Fitting a nanobody to a bacterial ATP-binding protein

The nanobody covers a patch of strands and loops on a bacterial ATP-binding protein, represented here by what may be a single domain. The surface mixes polar and charged side chains with a neighboring phenylalanine and isoleucine. Every structure, and every gain, loss or tie described, is a computational estimate rather than a measurement.

Target: MGKFESLLNRMDALTEQRMGVTIHLNGLPVRAVEFHFLSEMGPVSGDGISYVIFTRSITPRRNDSVMVNGDTFIVTRILRCNGKPHIFIESE

Starting nanobody: QVQLQESGGGSVQAGGSLRLSCVASGSTSSIIRMDWYRQAPGKQRELVAGIQDDGDTGYGDFVKGRFTISRDNAKNTVYLQMDSLKPEDTAVYYCAALARIRRGRYRIYWGHGTQVTVSS

Structure prediction before any mutation:
Amino acid sequence: MGKFESLLNRMDALTEQRMGVTIHLNGLPVRAVEFHFLSEMGPVSGDGISYVIFTRSITPRRNDSVMVNGDTFIVTRILRCNGKPHIFIESE
Amino acid sequence: QVQLQESGGGSVQAGGSLRLSCVASGSTSSIIRMDWYRQAPGKQRELVAGIQDDGDTGYGDFVKGRFTISRDNAKNTVYLQMDSLKPEDTAVYYCAALARIRRGRYRIYWGHGTQVTVSS
């Protein structure tokens, strides 16, 4: 593992520690950060709430269940953000 | 308003097989996916397998091709064929239905669970 990859891992850990929340993906607790905290620009294209998953080795799929604050949603769209899964949970 | 009834659990020797069944009743047209979860003592509940209304399936990494989920829509029944069972598969297995309650909002309905015990 190179020095740049180690630095990126430390920055990811600090970001997750500071801004992360636990959501449940198909019942599995994962650490995620709301995308608007990362972008400083708010919701992208009006697609609603989205999360970047910081827990490693997570491969979300469309229609996976997502529990946030006791409410259940589904994954409607999946993109990538800095090498991490970026999932959307609303489709208005 | 979905009810789920599991059956087919029991005790088997390592290397054996079991077939679990789950019958859904009630507002079954609202179901978009049916799943099997499991929970062993002292462990987190984990997804074993799921089947969507379009037939797409998914499996937990630990399954490694040993389990197969399938569906008989005429009977509102989902099956889990479990082959090559190991002692670490010992758990309570829960049927779950992911249902749409309104646009953008979902609910998970749970069965009561069925015990699977695999002895070495």

Residues are numbered sequentially along each chain, without an antibody scheme. Each trial alters the incumbent, the best design so far, and all changes are in the binder.

At the outset, the binder's CDR3 lies along target T72, F73 and I74, its CDR2 meets target R61 through N63, and its framework residues Y37 and L47 rest against target N26.

What do D53N and G58M do in CDR2?

Result: The variant is expected to be a stronger binder and becomes the incumbent. G58 only grazes target R61, whereas M58 lies against it, plausibly because a flexible, nonpolar chain suits arginine's hydrocarbon stem. Position 53 has no lasting contact either way, and binder Q52 loses its hydrogen bond to the target R62 backbone. Methionine is the likelier contributor, though it is not tested alone.

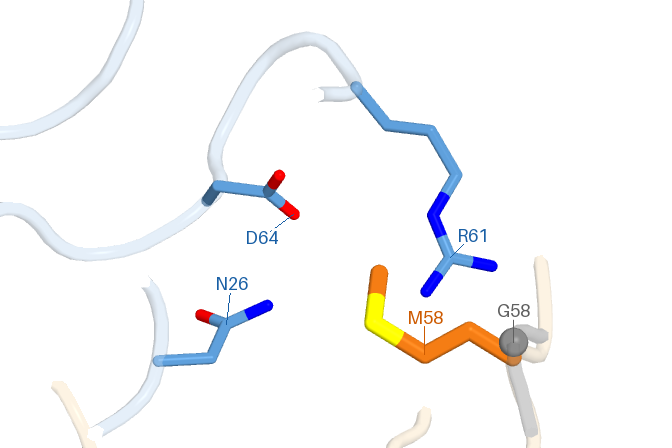
G58M near target N26, R61 and D64, with the old side chain gray, the new one orange and target residues blue. Dashes in these pictures mark polar contacts in a single prediction; a bond that most other predictions lack is treated as absent in the text.

How does CDR3 take L98Q and R103F?

Result: The pair is predicted to impair binding severely. L98 had rested on target S65, while R103 only brushed target E90 and E92. The variant cannot be placed reliably, so a cost from making position 98 polar is only an inference.

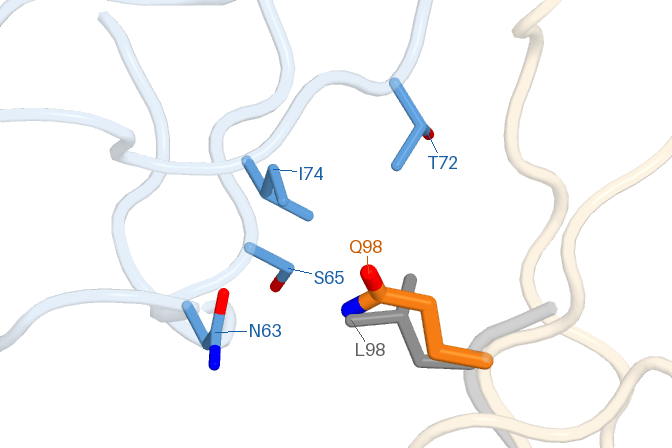
L98Q, drawn on the earlier pose, near target S65, T72 and I74.

What about Y59R in CDR2 with L98Y in CDR3?

Result: These changes are predicted to destabilize the complex greatly. Y98 meets target I74 instead of S65, and position 59 trades a faint touch on target R61 for one on N26. The binder shifts, bringing its R33 and Y37 to target S65 but losing, among other contacts, the hydrogen bond from its Q52 to target N63. Tyrosine may be too bulky for leucine's place.

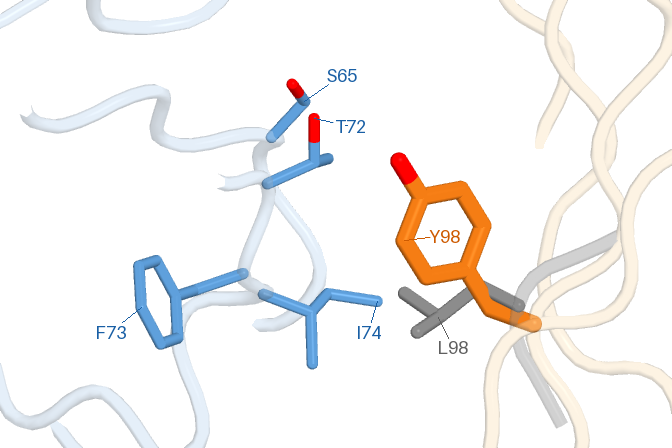
L98Y near target S65, T72, F73 and I74, with the old binder overlaid on the new pose.

What happens with R33P in CDR1 and G104S in CDR3?

Result: A far weaker binder is expected, with no dependable binding position. R33 had hydrogen-bonded to target N26 and the N63 backbone, which proline's side chain cannot do. G104 had only skimmed the target around F73 and E90, but serine could also disturb the loop.

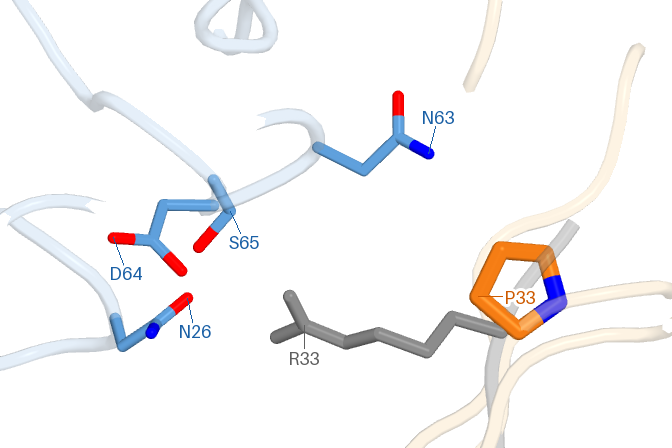
R33P, drawn on the earlier pose, near target N26, N63 and D64.

How do L98T and R105G fare in CDR3?

Result: They are predicted to be very harmful, leaving the binder's placement uncertain. Threonine is shorter and more polar than the leucine that met target S65. Glycine removes the salt bridge between the incumbent's R105 and target E92 and may loosen the loop.

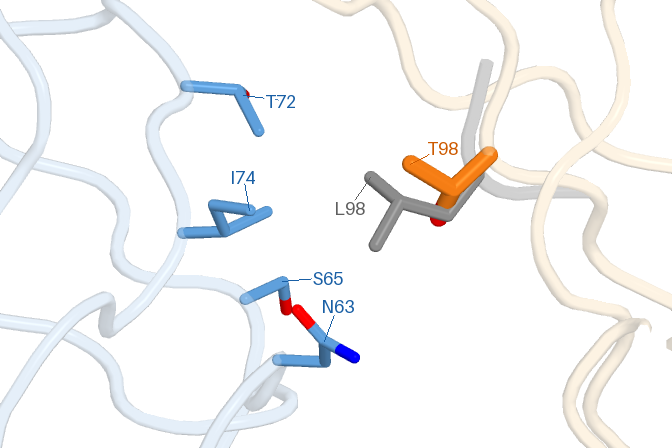
L98T, drawn on the earlier pose, near target S65, T72 and I74.

What comes of R33K with L98N?

Result: Binding is predicted to diminish sharply, and no credible arrangement emerges. Lysine keeps the charge but lacks the branched tip arginine offered to target N26 and N63. Asparagine puts a polar group where leucine touched target S65. Either could be responsible.

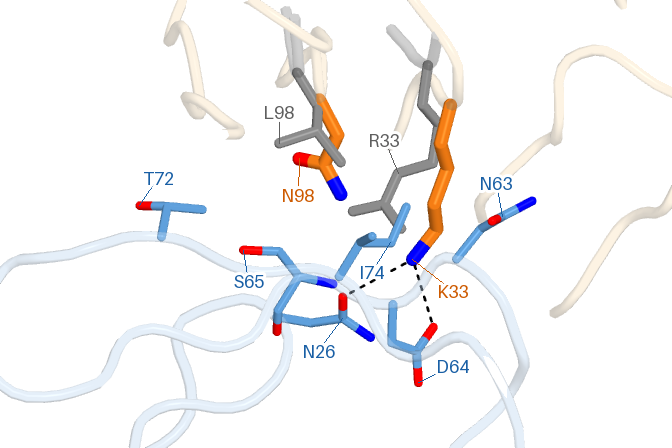
R33K and L98N near target N26, N63, S65 and I74.

What follows from M58F in CDR2 and R103K in CDR3?

Result: The variant is expected to be a weaker binder. F58 still leans on target R61, and K103 settles against target E92, which arginine had only grazed. A rigid ring may fit less well than methionine, but the contacts do not explain the decline.

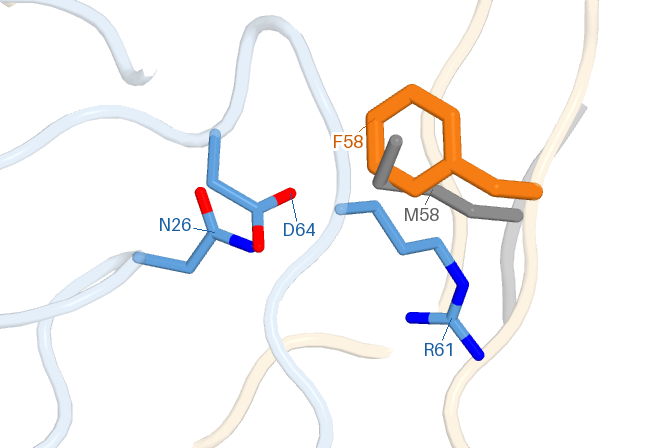
M58F near target N26, R61 and D64.

And M58E with R102K in CDR3?

Result: This combination is predicted to destabilize the complex badly, with no trustworthy model of the interface. Glutamate might seem a natural partner for target R61, but it replaces a nonpolar contact and brings negative charge near target D64. Lysine, meanwhile, may not reproduce the salt bridge from R102 to target E92.

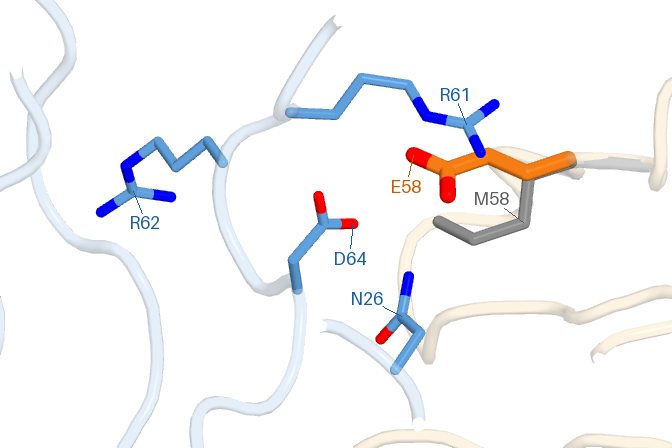
M58E, drawn on the earlier pose, near target R61, R62 and D64.

What is the effect of R102P and Y106F in CDR3?

Result: A large loss of binding is predicted, and the docking becomes unreliable. Proline removes the salt bridge to target E92 and constrains the loop. Y106 had paired backbones with target T72, lain across T72, F73 and I74, and hydrogen-bonded to E90. Phenylalanine keeps the ring but lacks the hydroxyl, and the two effects cannot be separated.

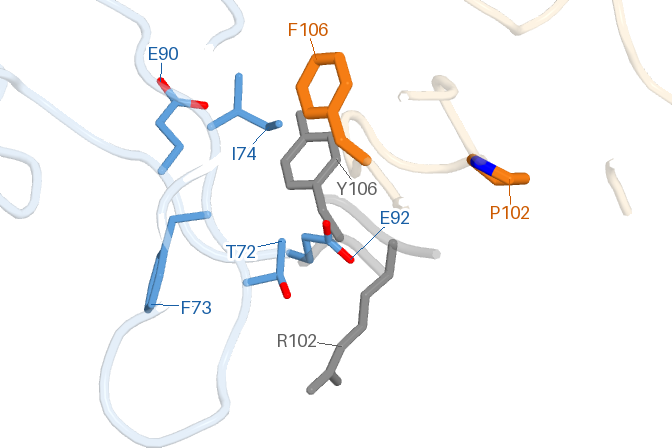
Y106F and R102P near target T72, F73, I74, E90 and E92.

Where do L98F and G104N take CDR3?

Result: The variant is expected to bind much more weakly. F98 meets target T72 instead of S65, and N104 merely brushes target T76 and E90. The binder moves, separating its M58 from target R61 and breaking the bond from its Q52 to target N63. As with tyrosine, a ring at 98 may push it out of register.

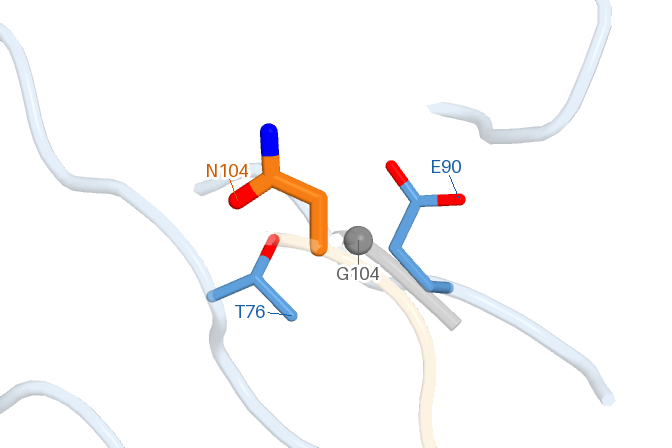
G104N near target T76 and E90, with the old binder overlaid on the new pose.

What do Y59V in CDR2 and I108L in CDR3 bring?

Result: They are predicted to impair binding markedly, although binder R33 gains a salt bridge to target D64. V59 loses tyrosine's slight contact with target R61. I108 had pressed against target T72, whereas L108 only skims target G27 and S65, suggesting that branching matters even between side chains of equal size.

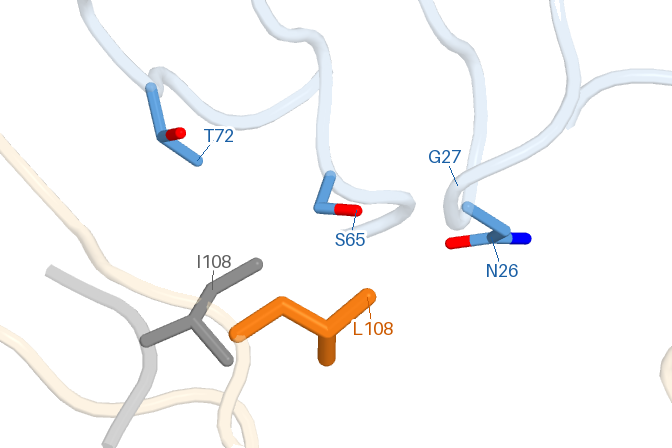
I108L near target G27, S65 and T72.

How does CDR3 respond to G104P and R105Y?

Result: The pair is predicted to boost binding, and this variant becomes the incumbent. P104 nestles against target F73 and E90, where glycine hardly made contact. Y105 gives up the salt bridge to target E92 and lies against D71 and F73, while binder L98 now also reaches target I74. Covering F73 with rings, and perhaps stiffening the loop, could explain the gain, but neither change is isolated.

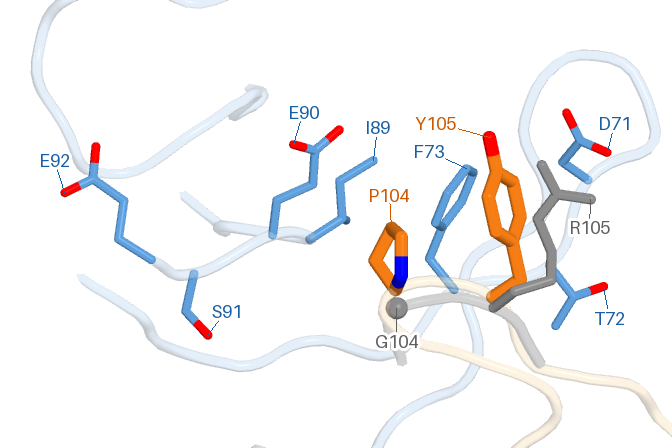
G104P and R105Y near target D71, F73, E90 and E92.

What about T57V in CDR2 and R103L in CDR3?

Result: These are predicted to be harmless but no real help, so the incumbent stays. Position 57 hydrogen-bonds to target R61 through its backbone, which valine preserves. Position 103 barely reaches target S91 with either side chain.

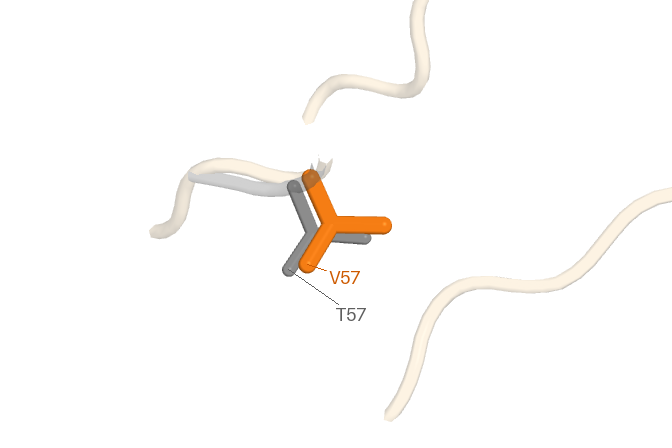
T57V, with no target residue close enough to be drawn.

What happens when CDR3 carries R103K and Y106K?

Result: The changes are predicted to be highly harmful, and the binder finds no convincing position. R103 had only grazed target S91 and seems replaceable. The likelier cause is losing the Y106 ring, whose broad contact with target T72, F73 and I74 a slender, charged lysine would struggle to match.

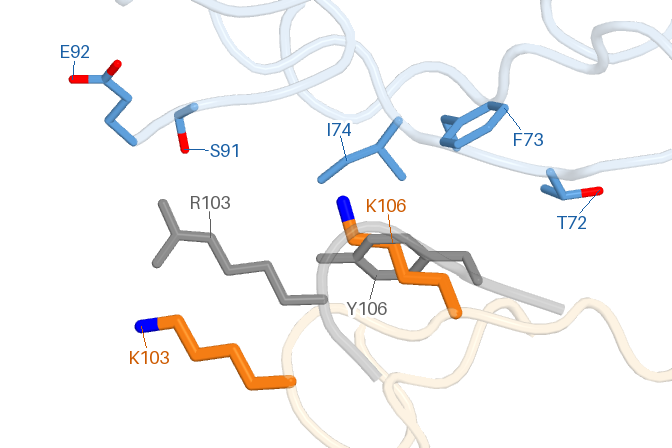
Y106K, drawn on the earlier pose, near target T72, F73 and I74.

How do L98F and Y106L fare together?

Result: A much weaker binder is expected, with no reliable placement. Both original residues touched target I74, with L98 also on S65 and Y106 on T72 and F73. The replacements remain hydrophobic, so shape probably matters as well as greasiness.

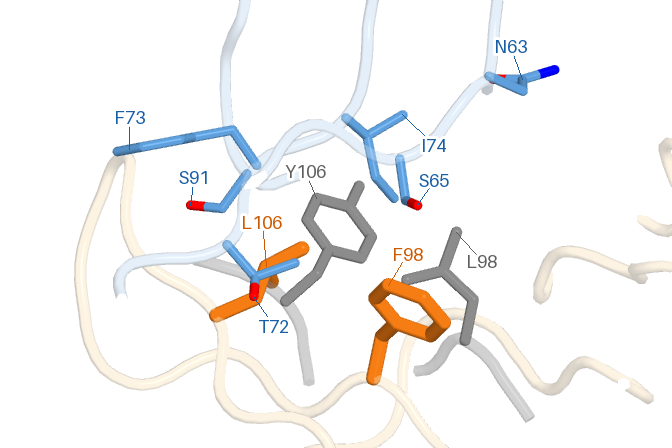
Y106L and L98F near target S65, T72, F73 and I74.

What do I32D in CDR1 and Y105K in CDR3 do?

Result: They are predicted to diminish binding drastically, leaving the interface unresolved. Aspartate puts a charge where I32 met nonpolar target I74. Lysine could in principle pair with target D71, but it sacrifices the ring that lay against F73.

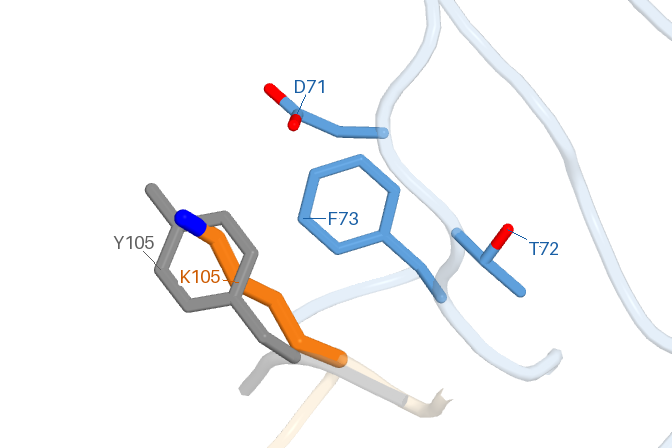
Y105K, drawn on the earlier pose, near target D71, T72 and F73.

What is the outcome of R33K in CDR1 with D56S in CDR2?

Result: This pair is predicted to impair binding. K33 keeps arginine's links to the target N63 backbone and D64 but loses the hydrogen bond to N26. S56 drops the salt bridge to target R61, and binder T57 loses its backbone bond there too. Binder Q52 regains its bond to the target R62 backbone, apparently too little compensation.

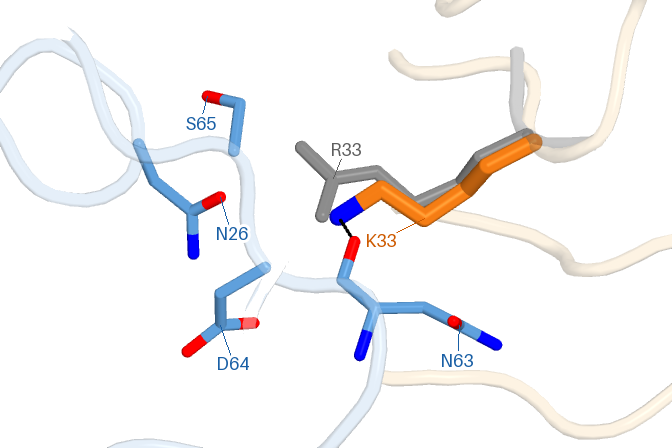
R33K near target N26, N63 and D64.

The best design overall carries D53N, G58M, G104P and R105Y. It is expected to be a far stronger binder than the starting nanobody, though its modelled interface is only moderately certain.

Final nanobody: QVQLQESGGGSVQAGGSLRLSCVASGSTSSIIRMDWYRQAPGKQRELVAGIQNDGDTMYGDFVKGRFTISRDNAKNTVYLQMDSLKPEDTAVYYCAALARIRRPYYRIYWGHGTQVTVSS

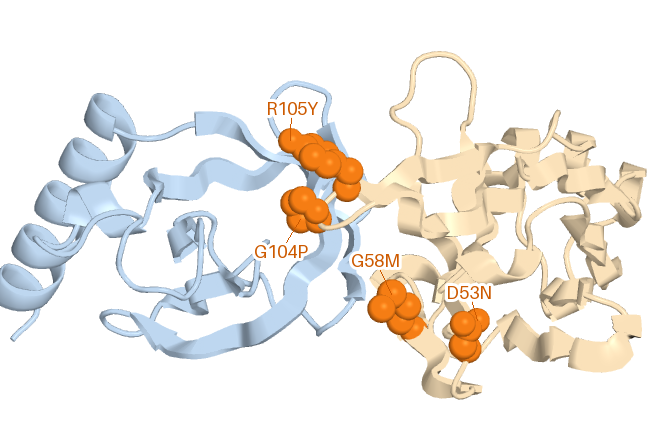
The whole final complex, with the target pale blue, the binder pale orange and side chains that differ from the start as orange spheres.

What does this target want from a binder? Because changes come in pairs, preferences at single positions are inferences. Along target T72 to I74, the predictions favor close-fitting nonpolar surfaces: binder I32, L98, P104, Y105 and I108, around a Y106 that also pairs backbones with T72. On the polar side, they favor binder R33 reaching target N26, N63 and D64, binder Q52 bonding to N63, and binder Y37 and L47 against N26. Target R61 appears best served by an acid at binder position 56, a backbone bond from 57 and flexible methionine at 58.

Binder positions 57 and 103 show some latitude. The predictions argue against polar or aromatic replacements for L98, any tested replacement for Y106 or R33, and trading nonpolar contacts for charges at 32, 58 or 105.